# Substitutions in an antibody Fv modelled against bacterial UPF0235 protein B5V00_15990

Target sequence: MPCLQSTADGVVLAILVQPRASRNQLVGMQGNELKVRLTSPPVEGAANKLCGRFFSKLFGIARGQVELIAGDKSRHKRLLLHGVSESDARRVLSEYLPSDS

Starting Fv: VH: QVQLQQSGPRLVRPSQTLSLTCAISGDSISSSGVVWSWIRQSPSRGLEWLGRTAYYERWSNDYAVSVKSRITVNPDTSRNQFTLQLNSVTPEDTALYYCARLTRSEDFSFGAYFAYWGQGTLVTVSS VL: QSALTQPASVSGSPGQSITISCTGTSSDVELDDDVNWYQQHPDKAPKVLLYEVDKRLSGVSSRFSGSKSGNTASLTISGLQAEDQADYHCSSRLSHSNIVFGGGTKLTVL

A model of the two together, with the target as the first chain:
Amino acid sequence: MPCLQSTADGVVLAILVQPRASRNQLVGMQGNELKVRLTSPPVEGAANKLCGRFFSKLFGIARGQVELIAGDKSRHKRLLLHGVSESDARRVLSEYLPSDS
Amino acid sequence: QVQLQQSGPRLVRPSQTLSLTCAISGDSISSSGVVWSWIRQSPSRGLEWLGRTAYYERWSNDYAVSVKSRITVNPDTSRNQFTLQLNSVTPEDTALYYCARLTRSEDFSFGAYFAYWGQGTLVTVSS
Amino acid sequence: QSALTQPASVSGSPGQSITISCTGTSSDVELDDDVNWYQQHPDKAPKVLLYEVDKRLSGVSSRFSGSKSGNTASLTISGLQAEDQADYHCSSRLSHSNIVFGGGTKLTVL
């Protein structure tokens, strides 16, 4: 998956955030990024905090295991998922992405 | 149409292993993106998800924290079935056991629900 | 005990509306849009009525509706009928794979 990159500490997930949504939802791939809708208000930091909650829940890891490593003030963000392998991340995301059709 | 047919013993002694089988017709157990689960029901705890098996590039399993140390769910592609093994059972494992298939929504939302259930197997753990 | 709390029982008279709540305790229902509702008649497997909070499966009466506010999801049954007497279970996700059910609510139609 182009949104995933293995590191020594876990996997980096590249996301595109659509804020002010009515629901928190994985949308699908857009280019090399996983598009996600978040209900966060347009206040800086709110989307980052909600990203941490959303992805820690999705992957079943602690909130502190989700680290924002790029895109603090951007809709284009990179999250390091500590202790998560790229293969496990692909498995989790495959339930939300269309099959190769 | 997808149908799930359960089999297995209805009485198990404490400390033994509970083993149940779910045979699938109308679908392949190795269908990509399909999730096969075990759920049990008791008066004290209601419905309780136990675990699942699914095929994506390889077989993978996920288990509820409450049973993770004692449970195994195994696919059997040659017989198109999957099994539950629950080790070291106690009377608290007495329940009605269901196998179920997690179905994804057809409208391209990420919703998923248990649309197909086995008939249920009441398992009593007693000496 | 359960990560989702439901009332143990609710009752209503034919023609009335009732609402069954499902509140996360250790489950983050506010964050989870994959909340489902199941109906279970005696000696039957559960049957899914609603998925993704408020979406009805094909063939489910429009008398059944769902909503979510904060950490509480709700099932509303309007125009209550005798056949609605059953147990009702909500479910939510703890993660991509781990699903939790509420303790169940027995609906009695008076």

Binder residues are marked HC (heavy chain) or LC (light chain), and unmarked residues belong to the target. Numbering is sequential along each chain. Nothing here has been measured: all structures and outcomes are computed predictions.

The site spans a helix bearing R53, F54, K57 and L58, a second helix bearing R91, E95 and Y96, and a loop-to-strand segment from R23 to L26. At the start, the acidic CDR-L1 faces R53 and K57, CDR-H2 lies against the second helix, and CDR-H3 reaches Q25, L26 and Y96. Each candidate is built on the best design so far.

## CDR-L1 and the heavy-chain loops

LC D32E comes out far ahead of the starting design in the prediction and is kept. The aspartate only rests against K57, whereas the longer glutamate forms salt bridges with R53 and K57. The pose also shifts, bringing CDR-H3 onto R23, so the gain may owe as much to repositioning as to the new charge pairs.

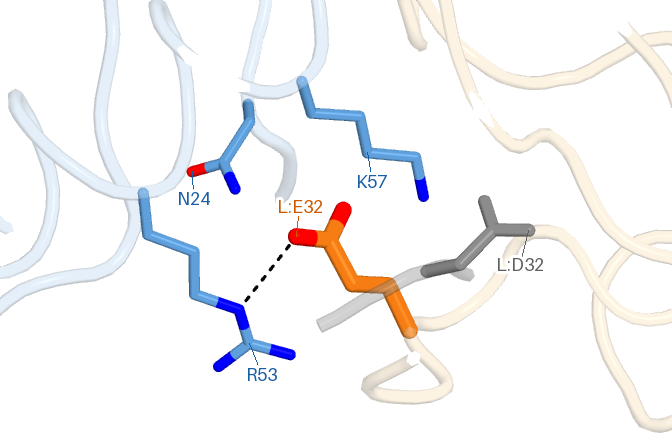
LC D32E near N24, R53 and K57, with the old binder laid onto the new pose and the old side chain gray, the new one orange and target residues blue. Only one of the repeated predictions is pictured each time, with dashes for its possible hydrogen bonds; only those that persist from model to model count as bonds in the text.

HC F108Y + LC E30D ranks better and is carried forward. Either aromatic ring lies against R23. The shorter LC D30 keeps the salt bridge to R53 and packs against it, but gives up one to R63. These contacts do not clearly explain the gain, and neither substitution is isolated.

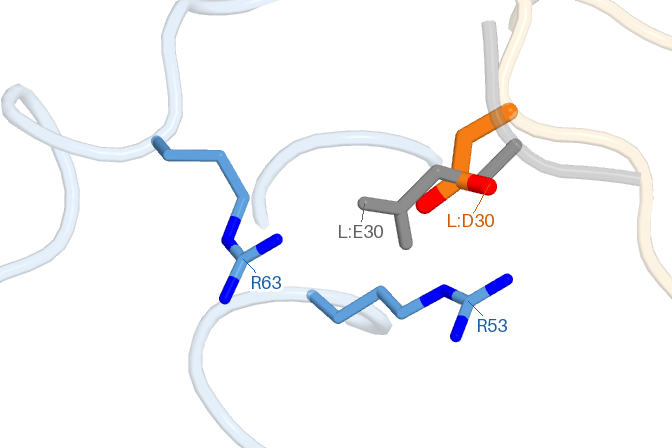
LC E30D with R53 and R63.

HC Y56H + HC S109T + LC E32D is predicted to improve binding and becomes the best design so far. HC H56 trades packing on E95 for a hydrogen bond to the S94 backbone. HC T109 keeps serine's hydrogen bonds to the N24 and L26 backbones and its contacts with F54 and Y96; larger by a methyl group, it also packs against L26. The restored LC D32 now bridges both R53 and K57, so this pose does not need glutamate's reach. The three contributions cannot be separated here.

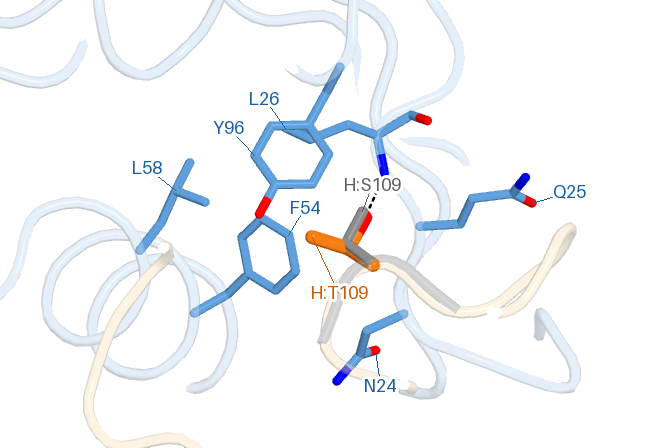
HC S109T among N24, L26, F54 and Y96.

HC H56Y + LC S95N ranks about level and is not adopted. Tyrosine returns to E95 at the cost of the bond to S94, while LC position 95 only grazes K57, L58 and G60 with either side chain. The exchanged contacts may be of similar value.

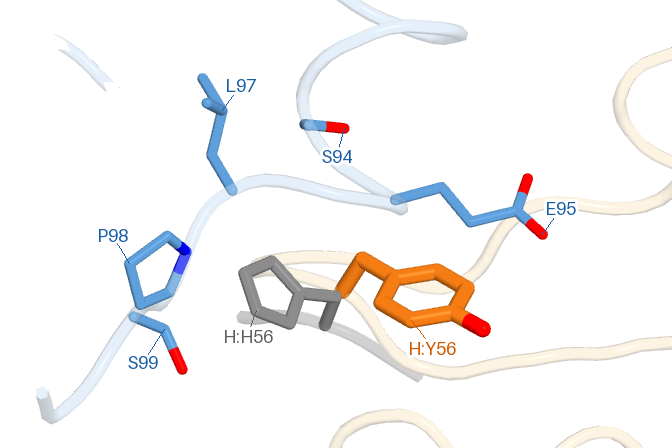
HC H56Y beside S94, E95 and L97.

## CDR-H3 at L26, F54 and Y96

HC T109I ranks worse. Isoleucine still packs against L26, F54 and Y96, but has no hydroxyl to offer the L26 backbone, and the main-chain bond to N24 gives way to one with Q25. Despite its hydrophobic lining, this spot appears to favor a side chain that can hydrogen-bond.

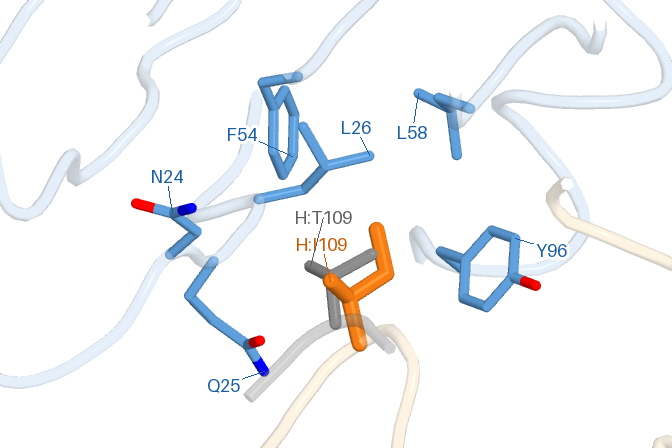
HC T109I with N24, Q25, L26, F54 and Y96.

HC T109L comes out far behind in the prediction, so threonine stays. Leucine touches L26, L58 and Y96 but loses F54 and both hydrogen bonds. It branches farther from the backbone than threonine or isoleucine, which may add a poor fit to the missing hydroxyl.

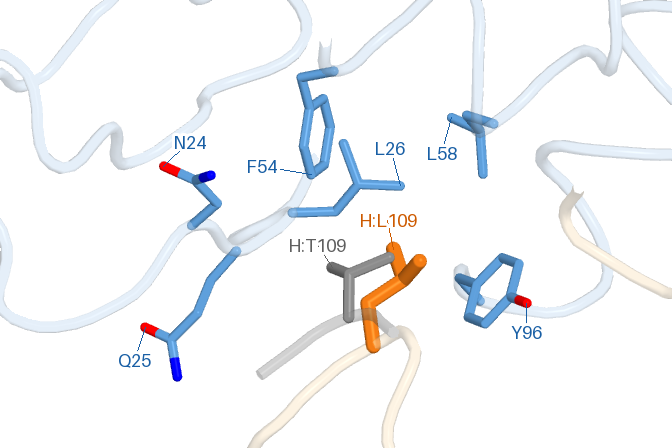
HC T109L among L26, F54, L58 and Y96.

## Charge pairs on the two helices

HC R52I + LC S95G is predicted to impair binding severely. Isoleucine cannot replace arginine's salt bridge to E95. Glycine removes little direct contact, but the neighboring LC H96 loses its packing on L58 and a hydrogen bond to Y96, perhaps because the loop loosens. Either substitution could be responsible.

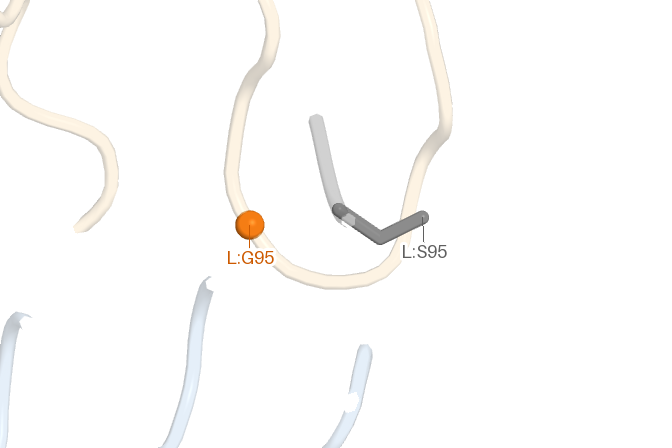
LC S95G, with the old binder laid onto the new pose and no target residue near enough to draw.

LC D32Q leaves the ranking essentially unchanged, and aspartate is retained. Glutamine lies against K57 but forms neither salt bridge. A charge here seems dispensable, possibly because LC D30 and LC D34 also pair with R53 and K57, respectively.

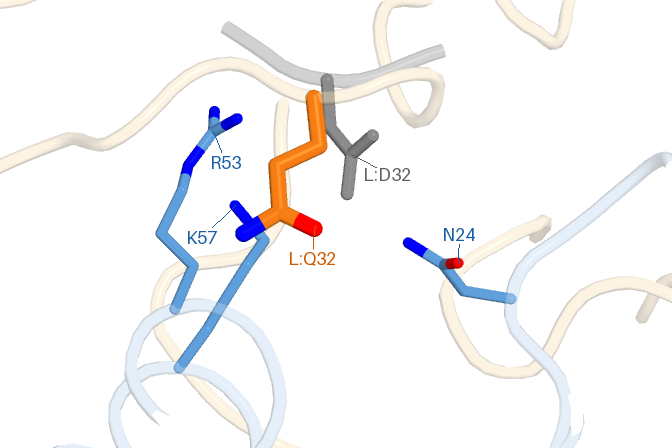
LC D32Q near N24, R53 and K57.

LC D30E + LC L57P + LC S95N ranks far worse. Glutamate keeps the R53 salt bridge but loses the backbone hydrogen bond to R53 and the R63 bridge that LC D30 makes in the best design so far. The other two positions have little or no target contact, although proline could strain CDR-L2. The pose shifts, and the cause remains unresolved.

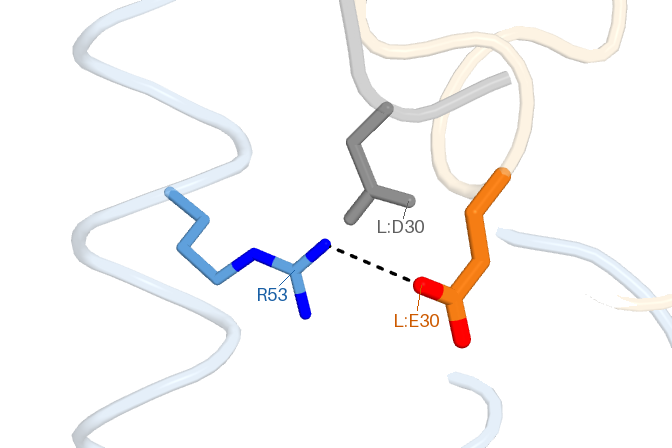
LC D30E beside R53, with the old binder laid onto the new pose.

HC R52K + HC T109V falls far behind in the prediction. Lysine preserves the salt bridge to E95, although HC R104 loses its own. Valine matches threonine's shape, packing and main-chain bond to N24, but cannot bond to L26. This is consistent with a role for the hydroxyl, though the lysine may share the blame.

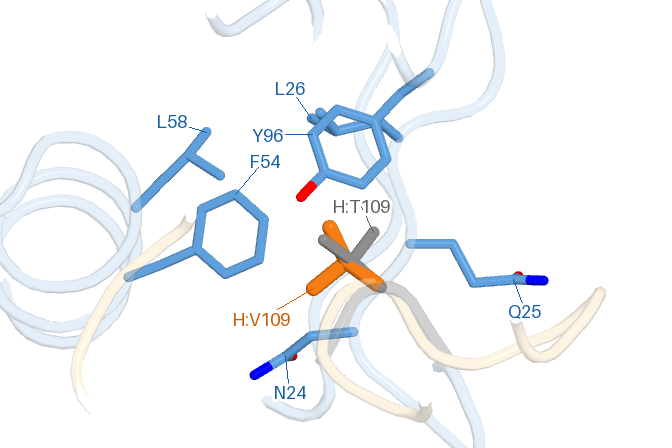
HC T109V with N24, L26, F54 and Y96.

## Aromatic contacts around L58

HC Y108S + HC F110M + LC H96F is predicted to impair binding greatly. Serine still touches R23, and methionine keeps K57 and L58 but loses F54. LC F96 retains packing on V92 and Y96 while losing histidine's contact with L58 and the backbone hydrogen bonds to L58 and Y96. A looser hold on this hydrophobic patch is a plausible cause, though no single substitution can be blamed.

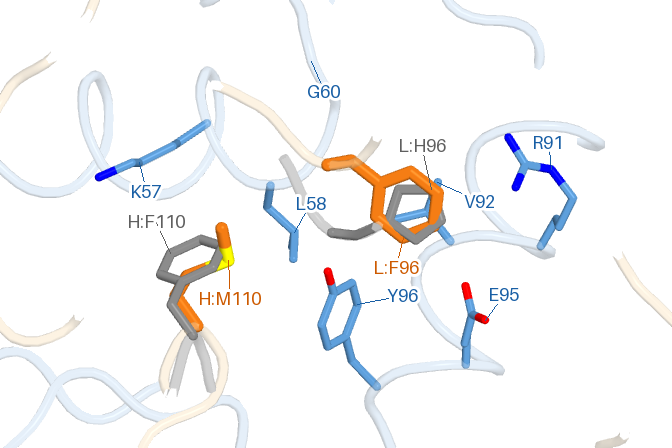
LC H96F and HC F110M with K57, L58, V92 and Y96.

## The rim and center of the interface

HC E57S makes no appreciable difference to the ranking and is not kept. The glutamate has no stable target contact, while serine hydrogen-bonds to S99. This bond near the end of the target chain apparently adds little.

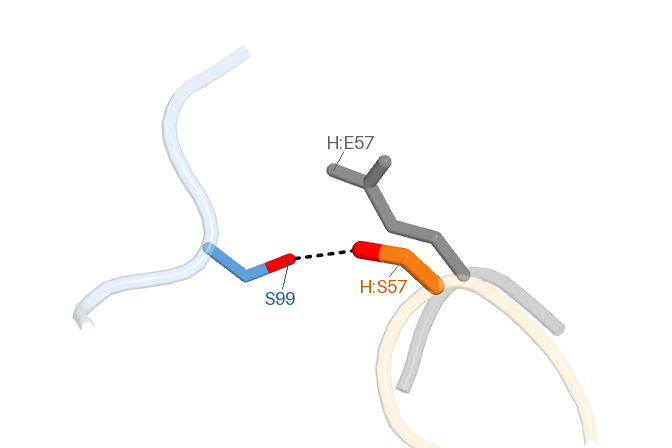
HC E57S beside S99.

HC E57D + HC D107K + LC D34N ranks much worse. HC D57 gains a hydrogen bond to the D100 backbone but sits near that residue's negative charge. HC K107, like the aspartate before it, only brushes R23, N24 and Q25. LC N34 loses the salt bridge to K57. Poorer charge matching may explain the combined result.

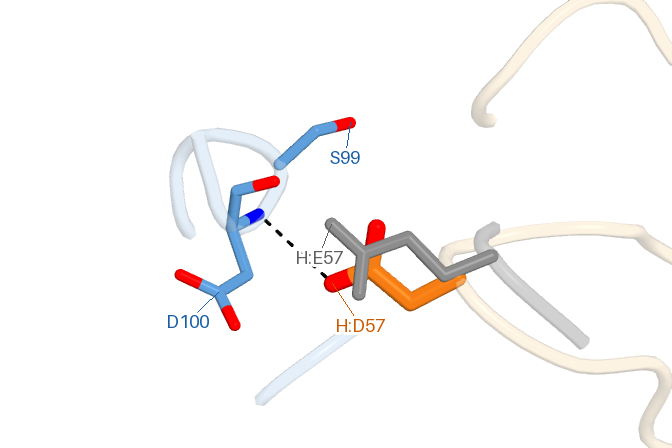
HC E57D with S99 and D100.

HC F110D + LC D32Y + LC D33N comes out far behind in the prediction. No reliable pose emerges, so the new contacts are unknown. The substitutions put a charge where phenylalanine met F54, K57 and L58, and strip two acids from a loop facing basic residues. Either change could be costly.

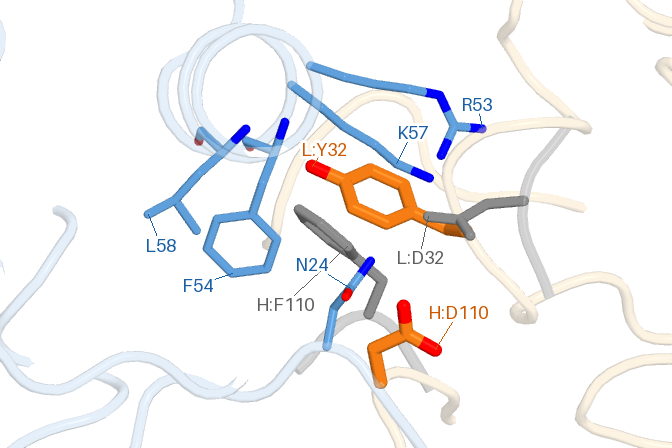
LC D32Y and HC F110D near R53, F54, K57 and L58, with the candidate laid onto the earlier design's pose.

With HC R104K + HC T109M + LC L94N, predicted binding is far weaker. Lysine keeps the E95 salt bridge but not arginine's packing or its bond to the E95 backbone. Methionine packs broadly yet loses both of threonine's hydrogen bonds, and LC position 94 stays marginal. The pose shifts, breaking the salt bridges of HC R52 and HC D62. The added packing seemingly cannot offset these polar losses.

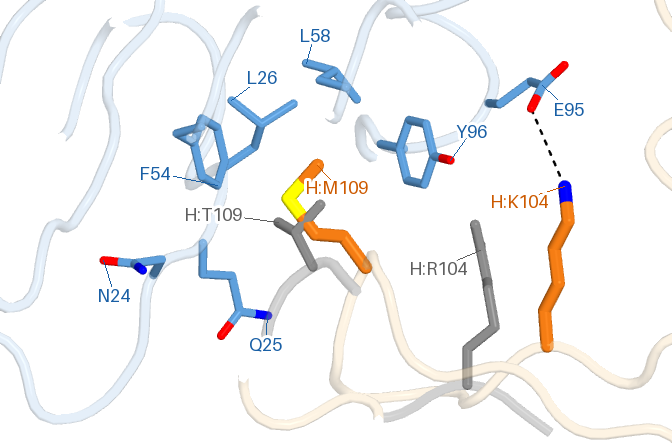
HC T109M and HC R104K with N24, L26, F54, E95 and Y96.

LC S95N alone ranks about the same and is not adopted. Both side chains only skim K57, L58 and G60. This suggests that tyrosine and histidine are roughly equivalent at HC position 56, and that the earlier loss with LC D30E + LC L57P + LC S95N stems from one or both of the first two substitutions.

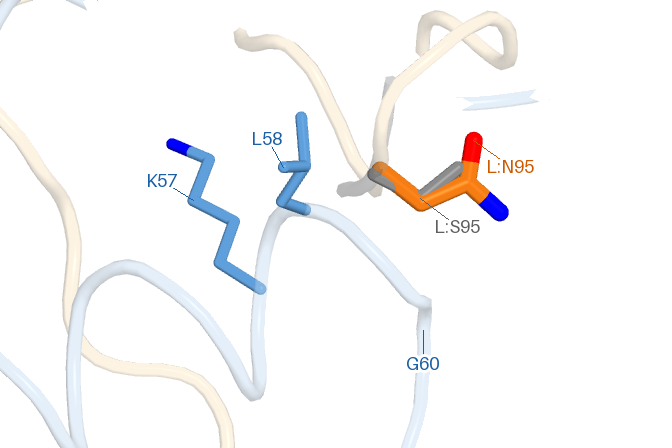
LC S95N near K57, L58 and G60.

## The whole interface

The best design overall carries HC Y56H + HC F108Y + HC S109T + LC E30D, with LC position 32 back at aspartate. It ranks far better than the start, and its interface is predicted with confidence.

Final Fv: VH: QVQLQQSGPRLVRPSQTLSLTCAISGDSISSSGVVWSWIRQSPSRGLEWLGRTAYHERWSNDYAVSVKSRITVNPDTSRNQFTLQLNSVTPEDTALYYCARLTRSEDYTFGAYFAYWGQGTLVTVSS VL: QSALTQPASVSGSPGQSITISCTGTSSDVDLDDDVNWYQQHPDKAPKVLLYEVDKRLSGVSSRFSGSKSGNTASLTISGLQAEDQADYHCSSRLSHSNIVFGGGTKLTVL

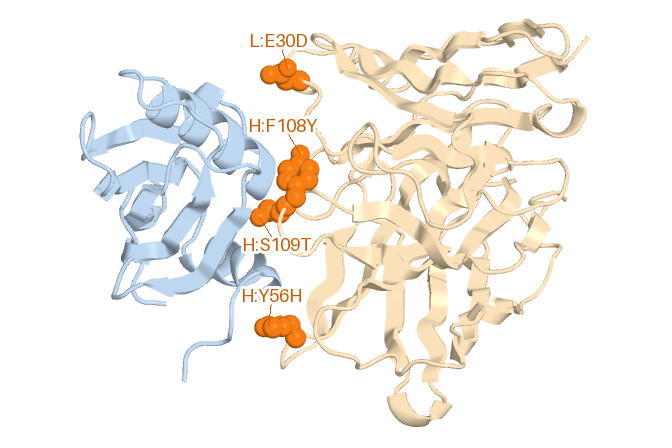
The final complex, with the target pale blue, the binder pale orange and side chains that differ from the start as orange spheres.

The predictions favor a binder that covers the hydrophobic patch of L26, F54, L58 and Y96 and matches the charges on either side. The clearest preference is at HC position 109, where a small, hydroxyl-bearing threonine both packs and bonds to the L26 backbone. Every candidate with a purely hydrophobic residue there ranks worse.

Evidence from combined substitutions also favors an aromatic HC F110 against F54 and L58, LC H96 between L58 and Y96, and arginines at HC positions 52 and 104 facing E95. Aspartates at LC positions 30 and 34 suit the basic R53, K57 and R63. HC positions 56 and 57 and LC positions 32 and 95 tolerate some variation. The changes to avoid are those that trade hydrogen bonds to the target backbone for bulk, place a charge on the hydrophobic patch, or remove the partners of E95.